# Swaps along a minibinder helix facing an octopus protein

The starting design was an 80-residue minibinder: NKEEIKEKILEIIDEMEDKLDDEEREVRRILEILDEDEEDDDDDDEDIKEIKEKLEDILDIIHYNKLFLYLLRLIIIVYN

Its target was the octopus Required for excision 1-B domain-containing protein, possibly a single domain of it: MRLKIVNTIVSNQFPSSKTFVMAPERCASAKDLLKKFYHLQEERVQSYALFEEGFQGYLKGKPNYNFPLFRQLVHEITETFQNISQDIIVLKKEMAEIHQQNLLADCIDNIQQQEKDKLEVVAQLQLLRQKVQDFPNDENHEEVKEKKVRLQQINNNICSHMEDLKYEAQDLYH

The two are predicted to dock like this:
């Protein structure tokens, strides 16, 4: 179960076209950039699900936590999120500068700020969940509850900005 | 300059992880020694149990700090 499997499948689908004379490469349209953004958000969602699954498996290892295995998962997640973030920075710049879609770029930027907050809260929540397991008391349980509320607020904000993006993008589709 | 600071922080995190690995091995080694002493079946069982409990608490603290460093590296690399 590896994030690299998804990236490998995508990468392998395109190299086979080298046996043809290729048409000149075309500039990505605003629609193409938006489709890529939705795919990157989908990959981010899948990556969070994998991260949570791996963390739950890690927590079940108490008192013999498998740190080497979890460290490898964190490494893979780091690479995936870094690549997603970099690709979004590039496509947002293209949306604003090449296609003059400043409202779409603003929506994407709002989503990106919330996604930064989300990763920080998810990481903090993982720490607190291990702390509760190792040091159970009322104070630690309350910290977990508070972070879960904050995470839900962030997820709601992301959903709201995604709806703003959909609304502002209507003119691309007529 | 910001890239140099980031690289220094990541180096410090790597060094701290290595130190925590060493500390965990040492605590586990001491726990093994205490398990061997319990086979002597003497009146010190209550004192040994208390010491083992405190060492296990220290192990839990070490585990928390290891997880903290893994997640701190994640945040630094992805968004800082």
């Amino acid at each position: 179960m590896r994030l690299k499997i998804v990236n490998t499948i995508v990468s392998n689908q395109f190299p086979s076209s080298k046996t043809f004379v290729m048409a000149p490469e075309r500039c990505a349209s605003a629609k193409d950039l938006l489709k890529k953004f939705y795919h990157l958000q989908e990959e981010r969602v899948q990556s969070y699900a994998l991260f949570e699954e791996g963390f739950q498996g890690y927590l079940k290892g108490k008192p013999n936590y498998n740190f080497p295995l979890f460290r490898q998962l964190v490494h893979e997640i780091t690479e995936t999120f870094q690549n997603i973030s970099q690709d979004i920075i590039v496509l947002k710049k293209e949306m604003a500068e090449i296609h003059q879609q400043n409202l779409l770029a603003d929506c994407i930027d709002n989503i990106q700020q919330q996604e930064k907050d989300k990763l920080e809260v998810v990481a903090q929540l993982q720490l607190l969940r291990q702390k509760v397991q190792d040091f159970p008391n009322d104070e630690n349980h309350e910290e977990v509850k508070e972070k879960k509320v904050r995470l839900q607020q962030i997820n709601n904000n992301i959903c709201s900005h995604m709806e703003d993006l959909k609304y502002e993008a209507q003119d691309l589709y007529h | 300059n910001k890239e140099e600071i980031k690289e220094k922080i990541l180096e410090i995190i790597d060094e701290m992880e290595d130190k925590l690995d060493d500390e965990e091995r040492e605590v586990r080694r001491i726990l093994e020694i205490l398990d061997e002493d319990e086979e002597d079946d003497d009146d010190d069982d209550e004192d040994i149990k208390e010491i083992k409990e405190k060492l296990e608490d220290i192990l839990d603290i070490i585990h928390y700090n290891k997880l903290f460093l893994y997640l701190l590296r994640l945040i630094i690399i992805v968004y800082n």

Every structure here was predicted, and every verdict on binding was computed from those structures rather than measured.

The binder lay against the target mainly through its second helix, from D60 to Y79. Binder L67, F68 and L71 gathered around target L127, while binder L74, I75, V78 and Y79 surrounded target L119. From the first helix, binder E17 formed a salt bridge with target R71. Below, "the parent" means the best design at that point.

## I75L and Y79N

Binder I75 rested on target L119 and E120, and binder Y79 on target K116 and L119. With both swapped, the parent was predicted to remain much the better binder. The design could not be placed reliably on the target, so contacts offered no explanation and neither swap could be singled out.

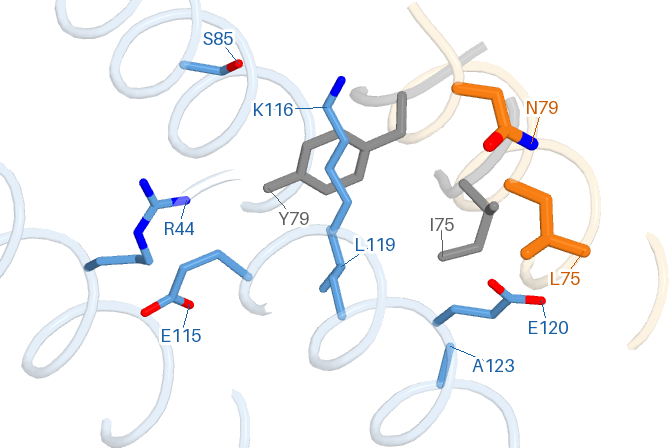
I75L and Y79N near target K116, L119 and E120, with old side chains gray, new ones orange and target residues blue. Each close-up shows one of several predicted models, with close polar atoms joined by dashes; a bond that most other predictions lack is treated as absent in the text.

## K66M and V78S

Binder K66 lay against target F67, and binder V78 sat among target T78, F81 and L119. The prediction was that this pair greatly weakened binding. No dependable arrangement emerged. Serine may have been too small and polar for that greasy patch, though K66M could also have contributed.

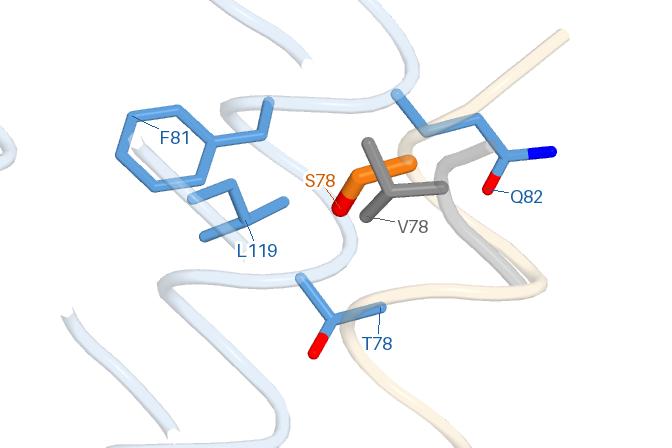
V78S beside target T78, F81 and L119.

## V78L

This design changed only the binder valine touching target T78, F81 and L119. The model indicated a far weaker interface, with no trustworthy placement. Leucine is also hydrophobic, so its extra length or different branching was probably the trouble.

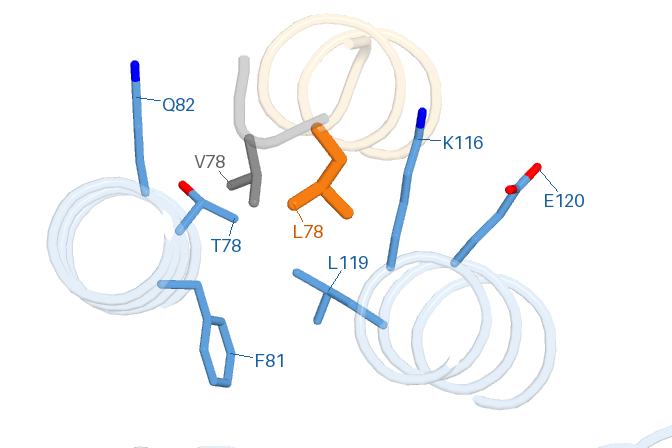
V78L among target T78, F81, Q82 and L119.

## K66V and Y79F

These swaps replaced the binder lysine on target F67 and the tyrosine on target K116 and L119. The parent was expected to bind better. Both new residues kept those partners, but binder D60 left target D134, binder Y64 left target K131, and binder H63 lost its backbone hydrogen bond with target Q130. Either swap could have caused these shifts.

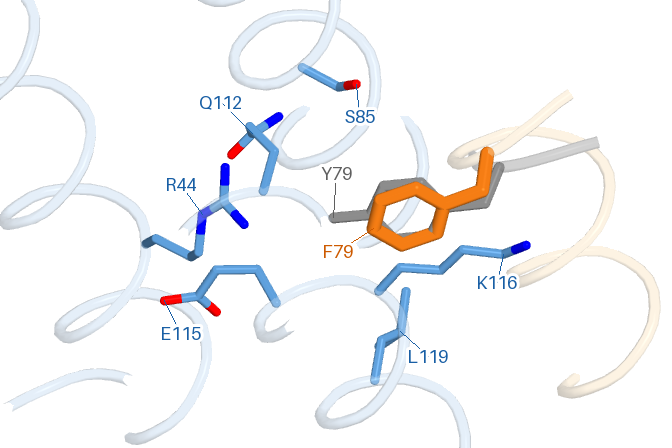
Y79F near target R44, K116 and L119.

## R73W and L74R

Binder R73 sat near the like-charged target R71, while binder L74 nestled against target F51, T78 and L119. Predicted binding fell sharply, and the binder found no convincing position. Putting a charge into the leucine's largely nonpolar site plausibly outweighed any relief from repulsion, although the swaps were not separated.

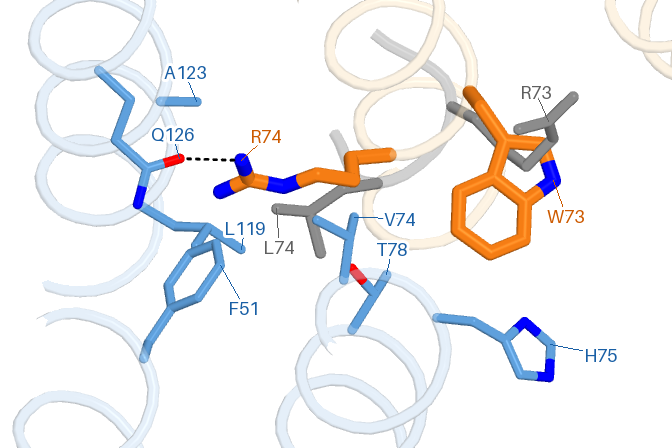
R73W and L74R with target F51, V74, T78 and L119.

## H63M

Binder H63 touched target Y65 and F67 and made a backbone hydrogen bond with target Q130. With methionine, the modelled interface was about as strong, and the parent stayed. M63 kept only target F67. Target R71 lost both its salt bridge to binder E17 and its proximity to binder R73, so losses and gains may have cancelled.

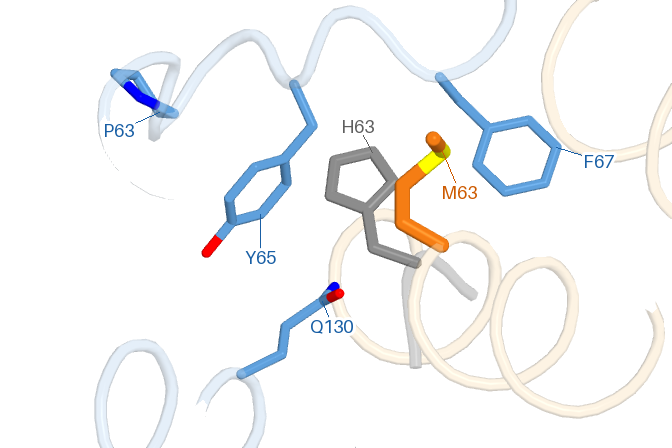
H63M beside target Y65, F67 and Q130.

## K66V

Here the binder lysine on target F67 was swapped alone. The parent came out as the stronger predicted binder. Valine still touched F67, and binder Y70 gained a hydrogen bond to target R71, but the binder's E17 salt bridge and H63 hydrogen bond disappeared. Valine, short and less suited to helices, may have shifted the seating. This swap could account for the earlier loss alongside Y79F.

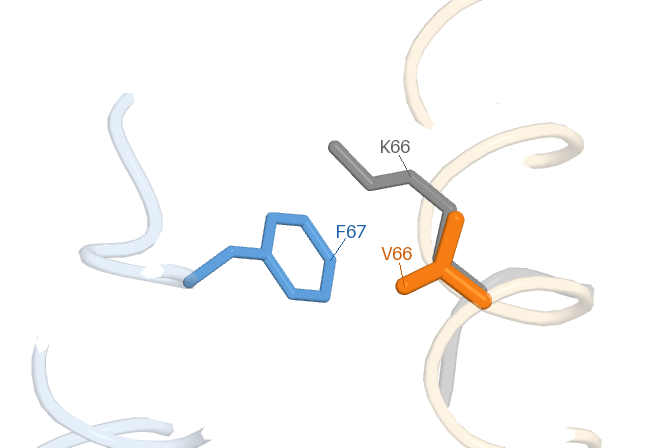
K66V against target F67.

## D60S

Binder D60 touched target D134 and F135, which put two negative charges close together. Serine was predicted to strengthen binding, and this design became the parent. S60 kept both contacts, and binder R28 gained a hydrogen bond to target N64. The likeliest reason was that a small neutral residue removed the repulsion while still fitting the site.

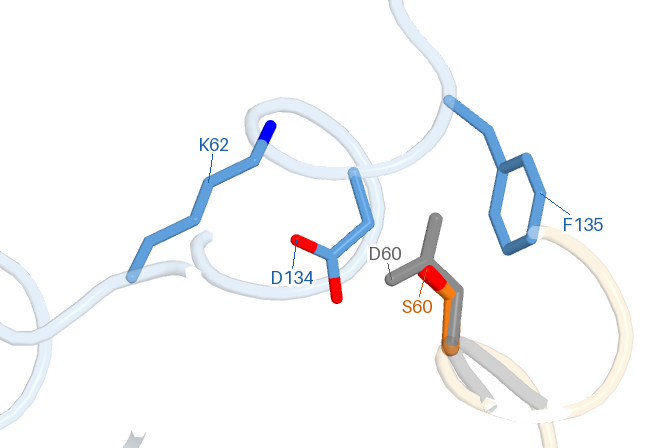
D60S next to target D134 and F135.

## L74V and Y79G

In the new parent, binder L74 touched target F51, T78 and L119. Binder Y79 hydrogen-bonded to target R44 and lay against target E115, K116 and L119. Shrinking both weakened the modelled interface. The valine reached only target V74 and L119, and glycine held no lasting contact. Lost packing was the probable cost, though its division between the sites was unclear.

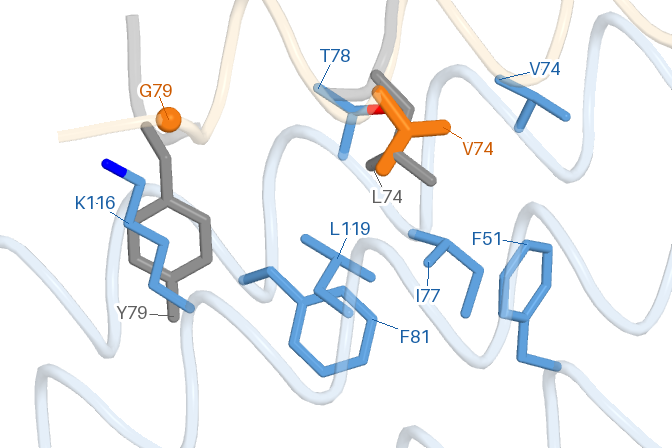
L74V and Y79G with target F51, V74, K116 and L119.

## Y64F

Binder Y64 leaned on target L127 and K131. Without its hydroxyl, the design roughly matched the parent in predicted binding and was not kept. Phenylalanine held both contacts, suggesting that the ring did the work.

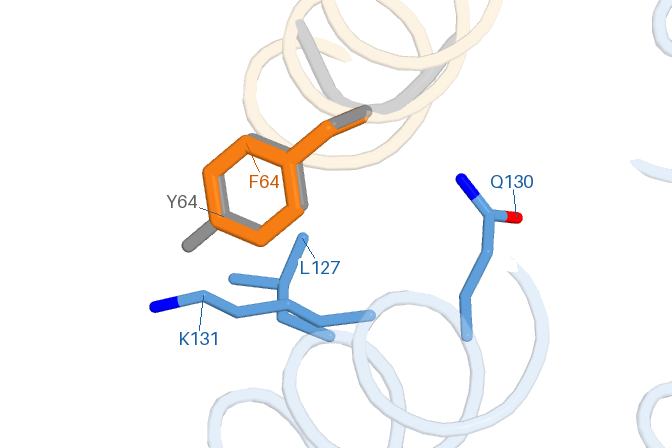
Y64F beside target L127 and K131.

## D57F and Y79E

Binder D57 touched target F135, and binder Y79 engaged target R44, E115, K116 and L119. Expected binding was about unchanged, so the parent stayed. F57 remained on target F135, while E79 traded the tyrosine's contacts for backbone hydrogen bonds with target Q82 and S85. Those bonds, or the new phenylalanine, may have compensated.

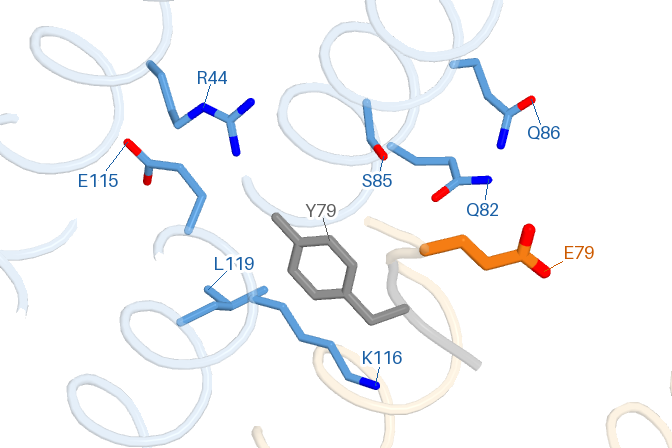
Y79E with target R44, Q82, S85 and K116.

## I61W

Binder I61 only grazed target F135. According to the model, tryptophan left the interface about as strong, and it was not carried forward. The larger ring did settle against F135, but this peripheral contact apparently added little.

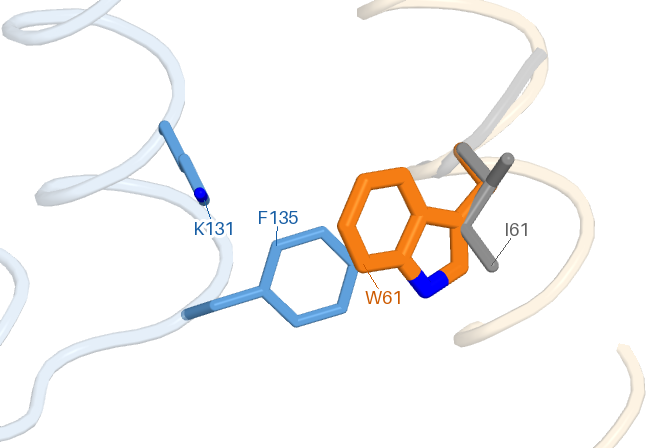
I61W near target K131 and F135.

## S60N and L74A

Binder S60 met target D134 and F135, and binder L74 met target F51, T78 and L119. After both swaps, the parent remained the better predicted binder. Asparagine kept its neighbours, alanine reached only target T78, and binder R28 lost its hydrogen bond to target N64. An underfilled site at binder position 74 seemed likely, but S60N may have shared the blame.

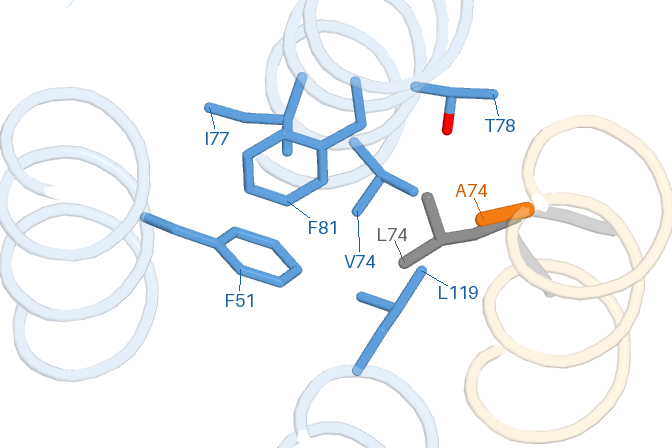
L74A facing target F51, T78 and L119.

## L74M and I77K

Binder L74 again started against target F51, T78 and L119, with binder I77 also on target T78. Together these swaps strengthened predicted binding, giving a new parent that retained D60S. Methionine kept the leucine's partners and added target V74. Lysine stayed on target T78 and added a backbone hydrogen bond with target Q82. Flexible methionine may have filled the site better, but either swap could have supplied the gain.

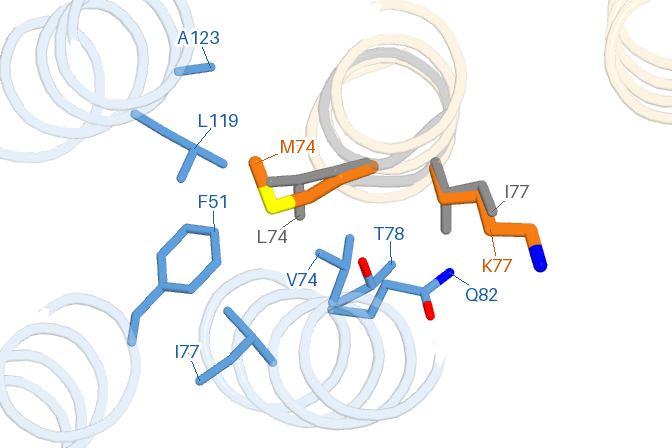
L74M and I77K with target F51, V74, T78 and Q82.

## V78L on the new parent

Binder V78 still touched target T78, F81 and L119 when leucine was tried again. The computed interface weakened. Leucine contacted target F81 and Q82, giving up T78 and L119, and binder Y79 lost its hydrogen bond to target R44. Losses in both backgrounds suggested a space better shaped for valine.

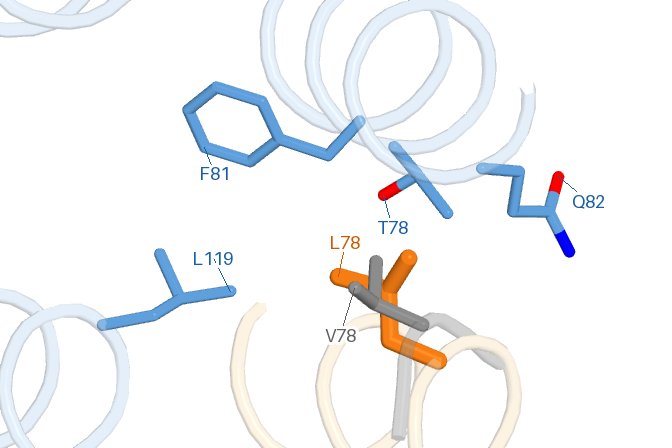
V78L with target T78, F81, Q82 and L119.

## D57K

This swap reversed the charge of binder D57, which touched target F135. The design was predicted to bind about as well as the parent, which was retained. Lysine kept the same contact, so charge seemed to matter little here.

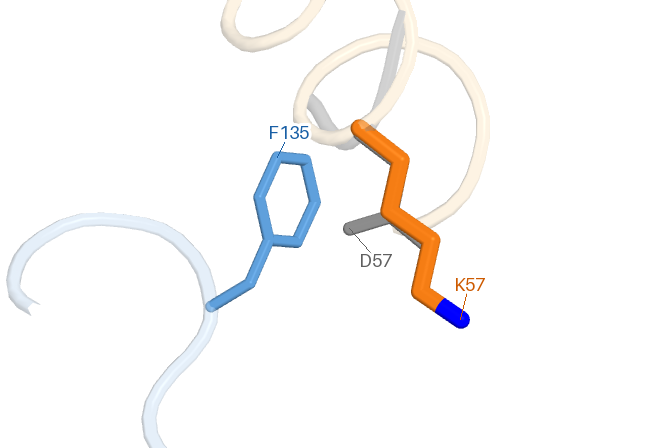
D57K beside target F135.

## What the predictions favor

The best design carried D60S, L74M and I77K. Its interface was modelled with confidence, and it was predicted to bind far better than the start: NKEEIKEKILEIIDEMEDKLDDEEREVRRILEILDEDEEDDDDDDEDIKEIKEKLEDILSIIHYNKLFLYLLRMIIKVYN

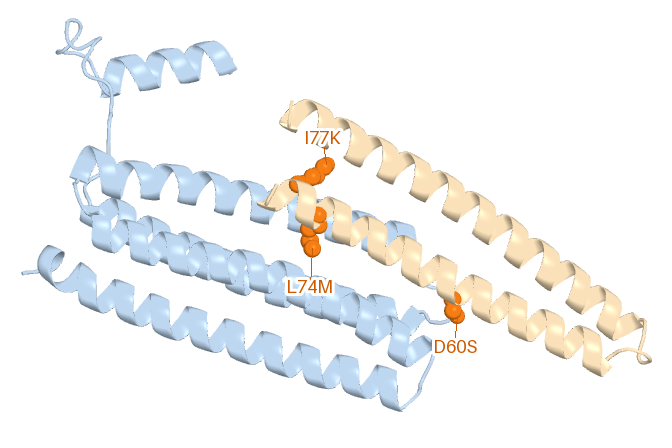
The final complex, with the target pale blue, the binder pale orange and the side chains changed by D60S, L74M and I77K as orange spheres.

The predictions favor a helix with a hydrophobic face: binder L67, F68 and L71 around target L127, and binder positions 74, 75 and 78 around target L119. The first group was never swapped, so its role rests on contacts alone. Binder position 78 favors compact valine over leucine. Position 74 appears to want a long nonpolar chain such as methionine or leucine, since designs with smaller or charged residues there lost predicted strength, though always alongside another swap.

Around that face, the predictions favor small, neutral serine at binder position 60 and argue against an acid beside target D134. They prefer lysine to valine at binder position 66, and support lysine at 77 in combination with M74. Binder positions 57, 61, 63 and 64 tolerated the swaps tried without benefiting. Tyrosine is a reasonable default at 79, although glutamate paired with D57F did about as well.